Designing a minibinder against a DUF4304 domain-containing protein

The target is a protein containing DUF4304, a domain of unknown function.

Target sequence: MAYAKDTQVSQTASLLEIEKVLARYGADQFMYGKTGQYAVIGFVMVGRQVRITVPLPDKADRQFWFTDTGRDRSESVALKEWEQACKQKYRALSLVVKAKLEAVEAGITTFEEEFMAHLVLPGGQTVGQRLLPEIDEAQRTGKMPPLLPHIGG

The site centres on a beta sheet. Target residues D28 to T35 form an edge strand whose backbone is open to pairing, V40 to V44 and Q49 to T53 lie in further strands, and a nearby helix carries L15, E19, L22 and A23. The binder is an 81-residue miniprotein.

Starting binder sequence: GKEELRKARIKYSFLHNFYEHSRELREKSKDKDEEDDDFFHLDFYDDGKTNTFNSLDELREFVEEQEELVEYLEAKYGDDN

A model of the two together, with the target as the first chain:
């Protein structure tokens, strides 16, 4: 059985429910896949860009090269295990995005609040990338820095 | 018209930001190689059409095409003021 063909098929076919979910909720433009060892998804909805980036399982991780009882796996089996873990990560990401969109549709939250950390700001960073270091610093020092850029003119 | 220009700007902005982010992620990856096409695969859904990118260069070229489209539409439908 040629597991390399399974990898090639999964790269050309959508295995993510995210495409179905985003189209259902009206995202006209979205991108998904992998770059480096990261799974990425982005979409535009109600004029806002959202981007979510998660690390994929490391191909060298021991979980792929050894069974639960500690026996060695062959390279071809190890790579198949890794591919399955990556597919499961994509499924989990799809479920998260779907749950967030359902919560928005149900009126439990707003789109902006539910996706706040993942909104892409001018300059290309997400809100989370911009603010998490400042939140960490505020928690360490007990001081809250300005959340908006200082306008010194 | 101007709606076409607005949509093109949004699309270009999204793609440009995604390209820059992808470059940053590639630089952070332990598996950055000259032949890293095995670790790069992006599908872009655009209003019923799917574009597939198998390398950062393919994405970059597509982003440059969208920039040219925006420039064309700005010249045709953009504000003269």
């Amino acid at each position: 059985m040629a597991y390399a063909k399974d990898t090639q098929v999964s790269q050309t076919a959508s295995l993510l429910e995210i495409e179905k979910v985003l189209a259902r909720y009206g995202a006209d433009q979205f991108m998904y896949g992998k770059t480096g060892q990261y799974a990425v998804i982005g979409f535009v909805m109600v004029g806002r860009q959202v981007r979510i980036t998660v690390p994929l399982p490391d191909k060298a991780d021991r979980q792929f090269w050894f069974t639960d009882t500690g026996r060695d796996r062959s390279e071809s089996v190890a790579l198949k295990e890794w591919e399955q873990a990556c597919k499961q990560k994509y499924r989990a990401l799809s479920l998260v995005v779907k749950a967030k969109l359902e919560a928005v549709e149900a009126g439990i939250t707003t789109f902006e609040e539910e996706f706040m950390a993942h909104l892409v700001l001018p300059g290309g960073q997400t809100v989370g990338q911009r603010l998490l270091p400042e939140i960490d610093e505020a928690q360490r020092t007990g001081k809250m820095p300005p959340l908006l850029p200082h306008i010194g003119g | 018209g101007k709606e076409e220009l607005r949509k093109a700007r949004i699309k270009y902005s999204f793609l440009h930001n995604f390209y820059e982010h992808s470059r940053e992620l590639r630089e952070k990856s332990k598996d950055k190689d000259e032949e890293d096409d095995d670790f790069f695969h992006l599908d872009f859904y655009d209003d019923g059409k799917t574009n597939t990118f198998n390398s950062l260069d393919e994405l970059r070229e597509f982003v440059e095409e969208q920039e040219e489209l925006v420039e064309y539409l700005e010249a045709k439908y953009g504000d003269d003021n």

At the start, the binder's first helix lays F14, F18 and H21 across the sheet, while its first strand and the following loop run along the target's edge. All structures and outcomes here are computed predictions, not experimental measurements. Each round mutates the binder and compares the result with the current lead, the best design up to that point.

Round 1. The mutation is D43E, in the binder's first strand, where D43 pairs its backbone with target Y32 and rests against that residue. The likely effect is that predicted binding gets neither stronger nor weaker. The longer glutamate keeps both contacts and adds a hydrogen bond to Y32, which may be worth little where water competes for it. The starting design remains the current lead.

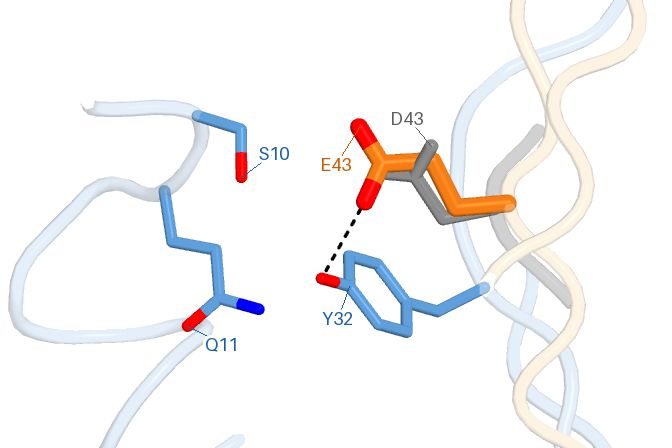
D43E near target S10, Q11 and Y32, with the old side chain in gray, the new one in orange and target residues in blue. The close-ups each come from a single predicted structure, whose polar contacts are dashed; only those that persist from model to model count as bonds in the text.

Round 2. Y45N changes a binder loop residue that lies against target F30 and pairs with its backbone. My read of the prediction is a probable gain in affinity. Asparagine preserves both contacts and adds a hydrogen bond to target E19, while binder F39 picks up target Q37. A small polar donor may suit this spot beside a carboxylate better than a bulky ring. Y45N is carried forward in the current lead.

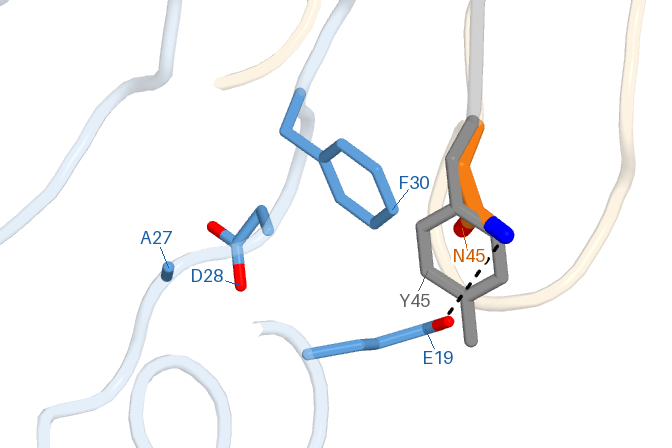
Y45N with target E19, A27, D28 and F30.

Round 3. K32R alters a binder loop lysine that only grazes target Q37. With it, the modelled complex seems just as tightly bound. The arginine finds no lasting partner, so exchanging one positive charge for another at the fringe probably offers the target nothing new. The mutation is not kept.

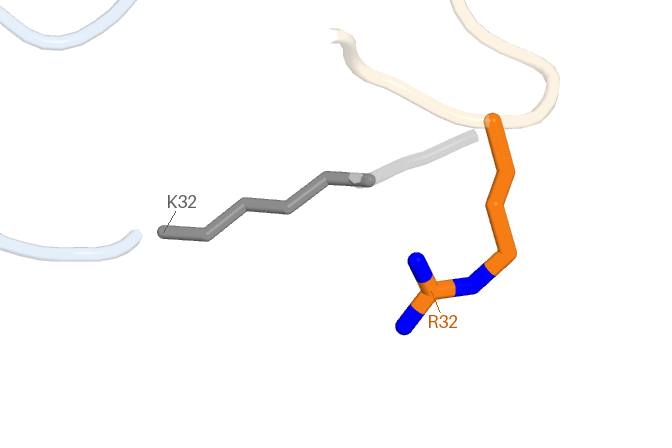
K32R, with the old binder overlaid on the new pose and no target residue near enough to draw.

Round 4. H41F and L42K arrive together in the binder's first strand. H41 pairs with the backbone of target K34, and L42 touches target M31 and G33. The likely effect is that predicted binding gets stronger, and both mutations join the current lead. The pose shifts: F41 lies against target Q29 and M31, while K42 forms a salt bridge with target E19 and pairs with the backbone of F30.

The strand has slipped along the target's edge, so binder D38, F40 and F44 now pair with target K34, Y32 and D28, respectively. Binder N45 now bonds to D28 instead of E19. The new register plausibly helps by putting a ring beside methionine and a positive charge beside glutamate, but neither mutation can be credited alone.

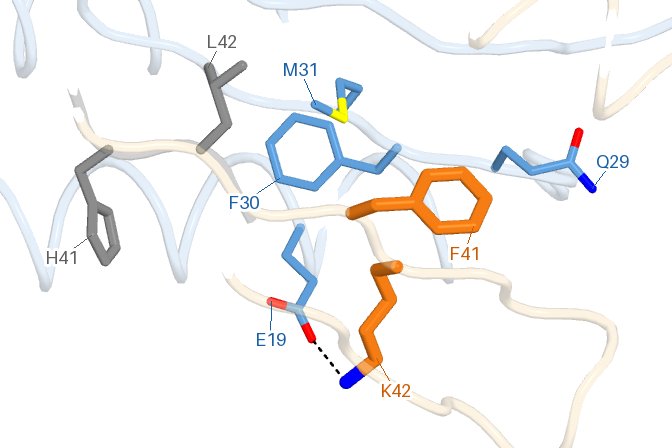
H41F and L42K with target E19, Q29, F30 and M31, the old binder overlaid on the new pose.

Round 5. F41Y adds a hydroxyl to the binder ring that sits against target Q29 and M31. I read the prediction as probably no real difference in affinity. Tyrosine holds both contacts and hydrogen-bonds to Q29, but binder D43 loses its own bond to Q29. One bond apparently replaces another, and F41 stays.

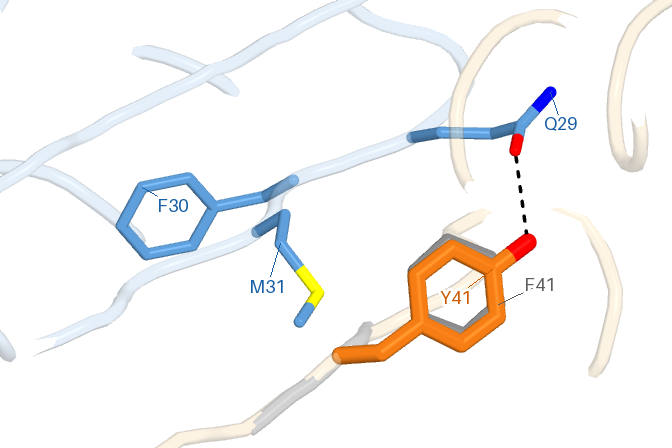
F41Y with target Q29, F30 and M31.

Round 6. F53S replaces a ring in the binder's second strand that touches target M31. With this mutation, the modelled complex seems just as tightly bound. Serine makes no steady contact with the target. Binder F14, F18 and F41 also surround M31 in the current lead, which may make this ring dispensable for binding. The current lead is unchanged.

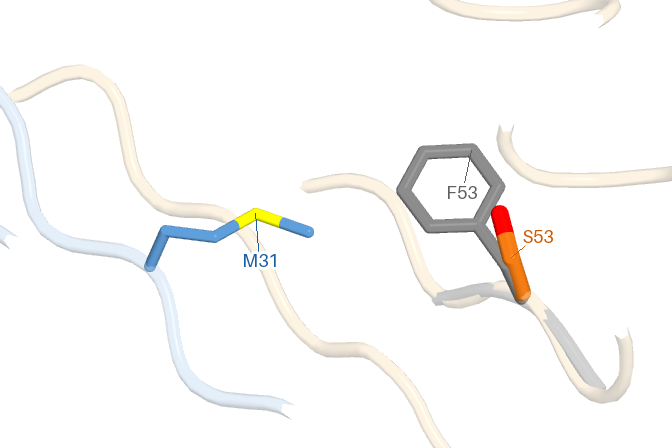
F53S beside target M31.

Round 7. F44Q changes a binder loop residue that nestles among target E19, L22, A23 and A27 to F30, and pairs with the backbone of D28. The likely effect is that predicted binding neither strengthens nor weakens. Glutamine gives up most of the packing, retains its hold on D28 and hydrogen-bonds to E19. The new bond may compensate, though the contacts do not fully explain so little change. F44 is retained.

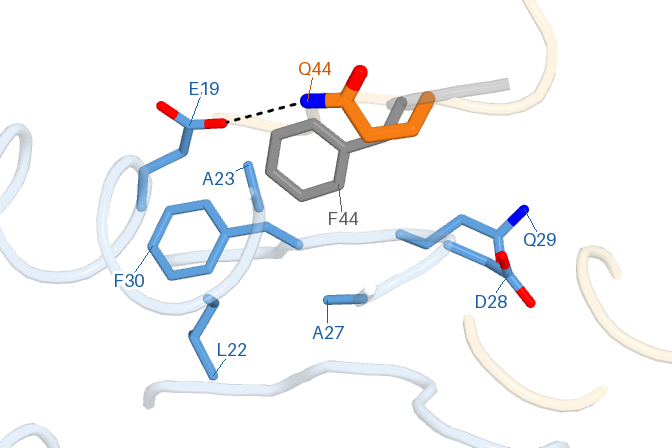
F44Q with target E19, L22, A23 and A27 to F30.

Round 8. F18Y modifies the ring in the binder's first helix that covers target M31 to G33 and V40 to G42. My read is probably no real difference in predicted affinity. Tyrosine still contacts target M31, V40 and G42, and its hydroxyl bonds to the backbone of G33 and V40. Glycines leave a flat opening on a sheet, which either ring seems able to fill. The current lead keeps F18.

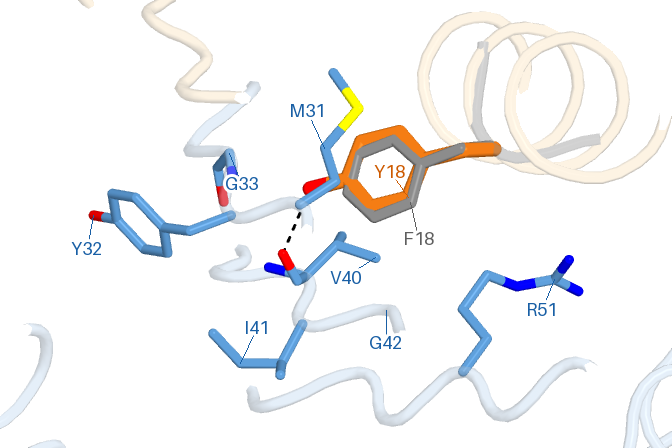
F18Y over target M31 to G33, V40 to G42 and R51.

Round 9. F40H is in the binder's first strand, where F40 touches target L15, F30 and Y32 and pairs with the backbone of Y32. The modelled complex seems just as tightly bound. Histidine loses L15 and F30 but keeps both interactions with Y32, hinting that the backbone matters more here than the hydrophobic contacts. The mutation is set aside.

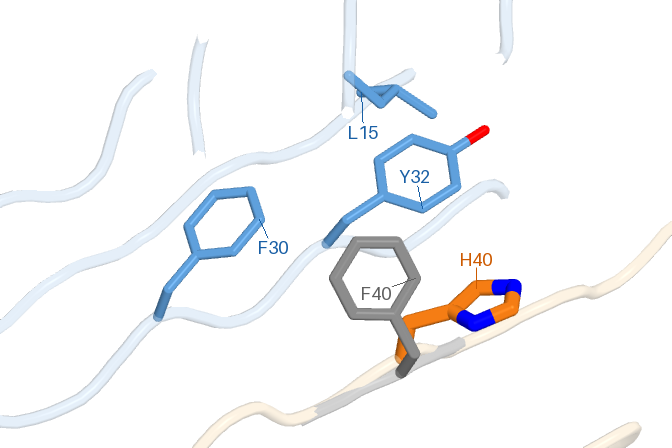
F40H with target L15, F30 and Y32.

Round 10. F53H returns to the binder's second-strand ring beside target M31. The likely effect is neither stronger nor weaker predicted binding. Histidine, like serine, has no persistent target contact, which supports the inference that this position contributes little. The current lead stands.

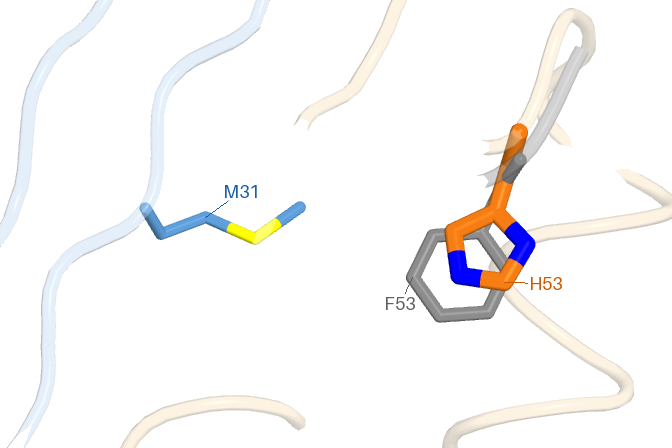
F53H beside target M31.

Round 11. F18V comes with K42M. Binder F18 covers the patch around target G33 and G42, while binder K42 makes the salt bridge to target E19 and pairs with F30. My read of the prediction is a large loss in affinity, and neither mutation is kept. The pose shifts, valine reaches only target M31, and M42 pairs with target Y32, as though the strand has slipped again. Binder R26 and D37 lose their bonds to target T35. Losing the ring, the charge or both could be responsible.

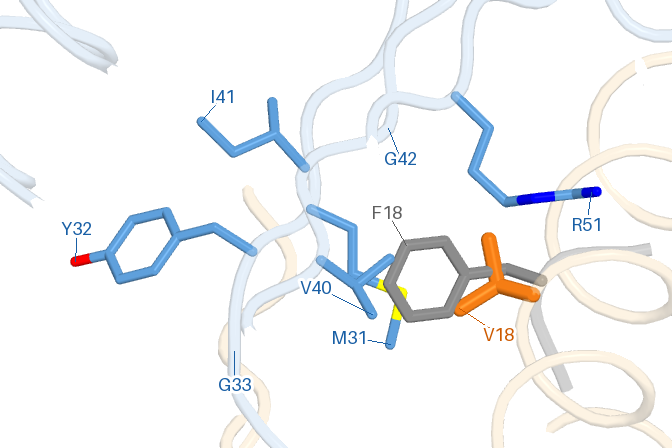
F18V with target M31 to G33, V40 to G42 and R51.

Round 12. N45I replaces the binder loop asparagine that hydrogen-bonds to target D28. The modelled complex seems just as tightly bound. Isoleucine leans against D28 without that bond. The benefit in round 2 arose in the earlier strand register, and in this one the position seems less particular. N45 remains.

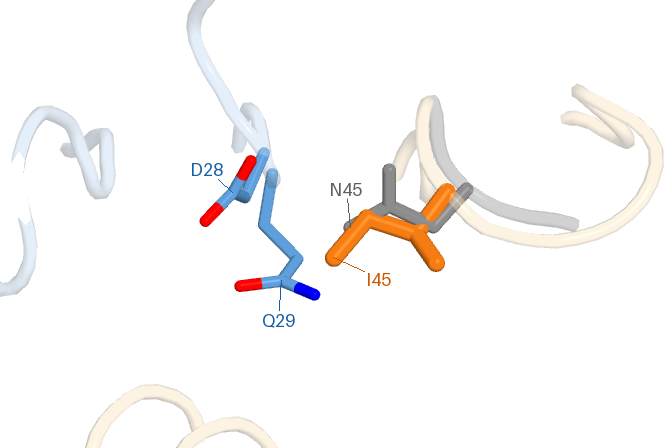
N45I with target D28 and Q29.

Round 13. F40N removes the binder ring that meets target L15, F30 and Y32. The likely effect is that predicted binding gets neither stronger nor weaker. Asparagine retains only the backbone pairing with Y32. As with histidine, the main chain seems to do the essential work. The current lead does not change.

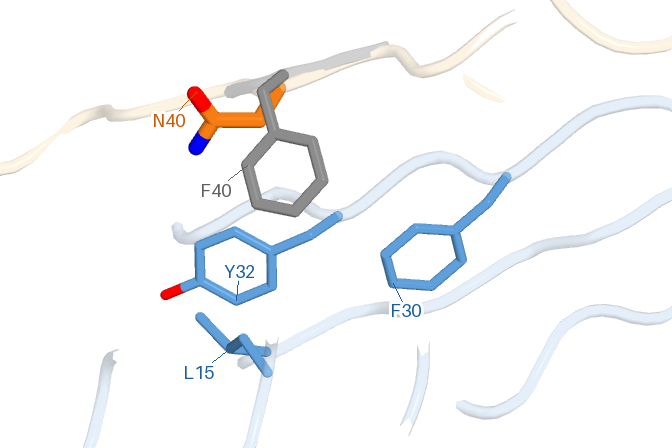
F40N with target L15, F30 and Y32.

Round 14. F18M puts a flexible hydrophobic chain in place of the binder ring lying over target M31 to G33 and V40 to G42. I read this as a large loss in predicted affinity, and it is not carried forward. Methionine touches target M31, V40, G42 and R51, but the pose shifts. As in round 11, binder N17 leaves target V120 and the bonds from R26 and D37 to target T35 vanish. Since this mutation acts alone and tyrosine is tolerated, the patch probably needs a flat, rigid ring, with hydrophobicity alone being insufficient.

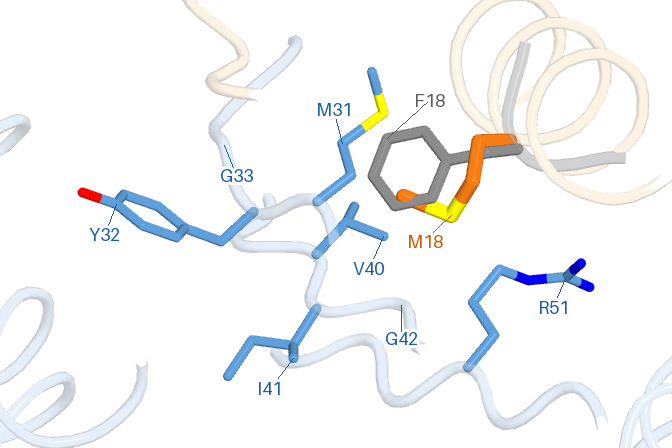
F18M over target M31 to G33, V40 to G42 and R51.

Round 15. F14N and F18S change neighbouring turns of the binder's first helix. F14 contacts target Q29, M31, G42 to V44 and Q49, and F18 covers the adjoining glycine patch. With both, the modelled complex seems much more loosely bound. N14 reaches only target V44 and Q49, and S18 hydrogen-bonds to Q49, while binder S13 loses its bond there. Small polar groups probably leave the hydrophobic face poorly covered. The change at position 18 might suffice, so the share of F14N is unknown. Both are dropped.

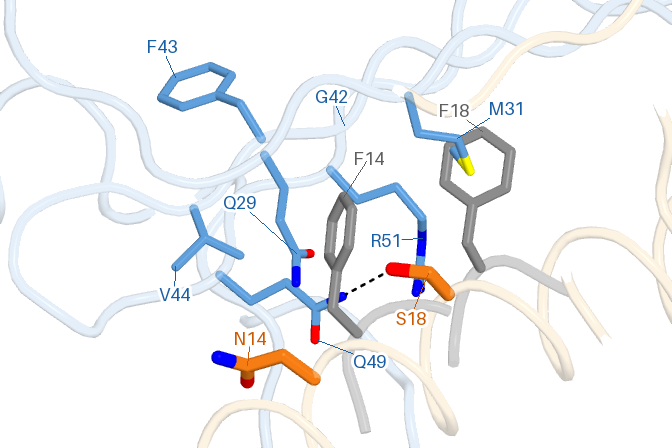
F14N and F18S with target Q29, M31, G42 to V44, Q49 and R51.

Round 16. D36E and D38H sit where a binder loop enters the first strand. D36 brushes target K34, and D38 pairs with its backbone. The likely effect is no real change in predicted binding. E36 forms a salt bridge with K34, while H38 keeps the pairing and rests against target Y32 and K34. Such contacts at the rim may be too exposed to add much. Neither is adopted.

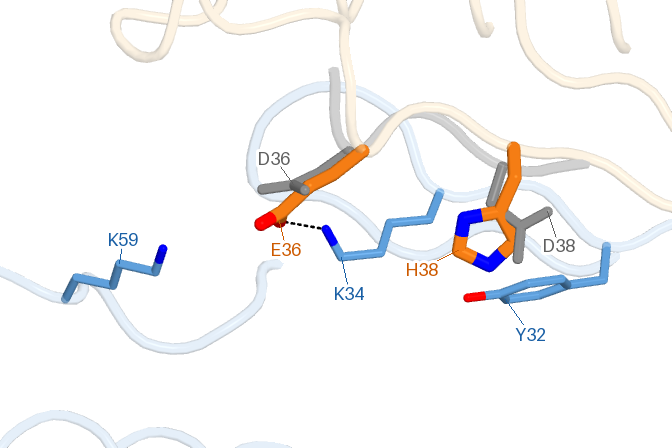
D36E and D38H with target Y32, K34 and K59.

Round 17. F40K and F44Y alter the binder ring beside target L15, F30 and Y32 and the one lodged near target L22 and A23. My read is probably no real difference in predicted affinity. K40 trades its packing for a salt bridge with target E19, while Y44 keeps most of the old contacts and bonds to the backbone of E19. Both preserve their strand pairing, the feature common to every variant tried at these positions. The current lead is retained.

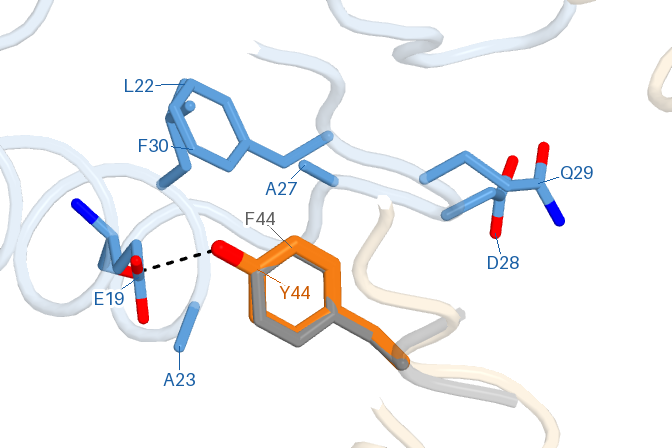
F44Y with target E19, L22, A23 and A27 to F30.

Round 18. K11H and F14W are both in the binder's first helix. K11 only skims target Q29, while F14 sits among target Q29, M31, G42 to V44 and Q49. With the pair, the modelled complex seems much more loosely bound. Both new residues hydrogen-bond to Q29, and tryptophan keeps most of the old packing. However, binder D43 loses its bond to Q29, F18 loses target I41 and F39 loses target M31. The larger ring may crowd its neighbours, but K11H cannot be ruled out as the cause. Neither is kept.

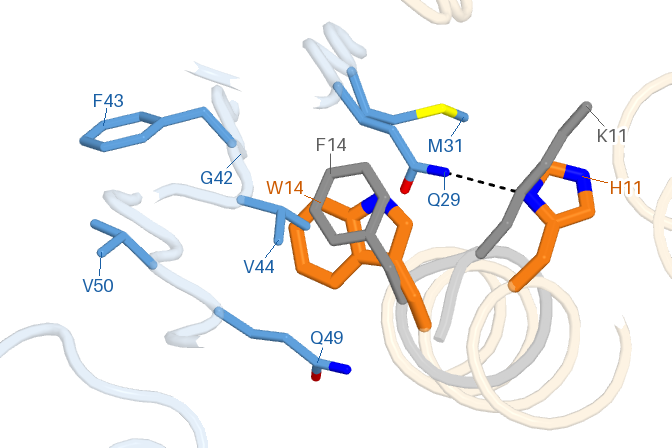
K11H and F14W with target Q29, M31, G42 to V44, Q49 and V50.

The best design overall is the one from round 4, carrying H41F, L42K and Y45N. It is predicted to bind far better than the start, and its interface is modelled with confidence.

Final binder sequence: GKEELRKARIKYSFLHNFYEHSRELREKSKDKDEEDDDFFFKDFNDDGKTNTFNSLDELREFVEEQEELVEYLEAKYGDDN

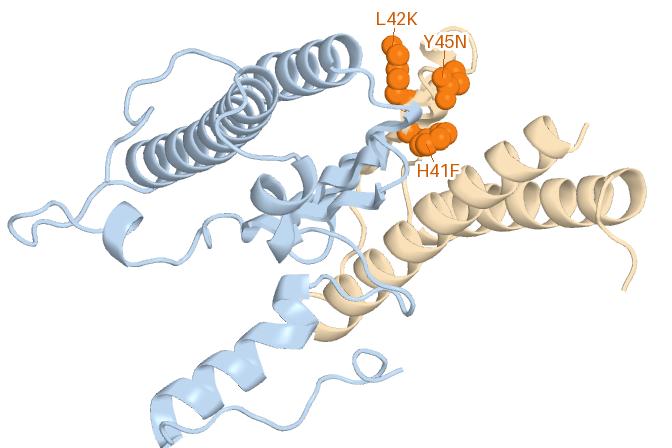
The final complex, with the target in pale blue, the binder in pale orange and side chains that differ from the start as orange spheres.

The predictions favor a binder that covers the target's sheet with aromatic rings while pairing a strand along its edge. The clearest requirement is at binder position 18, where phenylalanine or tyrosine suits the patch around target M31, G33, V40 and G42. Phenylalanine at binder position 14, beside target V44 and Q49, is the safest choice, although it is never changed alone.

Along the edge, the predictions favor the register that pairs binder positions 38, 40, 42 and 44 with target K34, Y32, F30 and D28. It comes with phenylalanine or tyrosine at binder position 41, against target Q29 and M31, and lysine at 42, facing target E19. Binder positions 40, 44, 45 and 53 accept quite different side chains, and extra polar contacts at the rim bring little predicted gain. The changes to avoid are a non-aromatic residue at 18, small polar residues at both 14 and 18, and tryptophan at 14 combined with histidine at 11.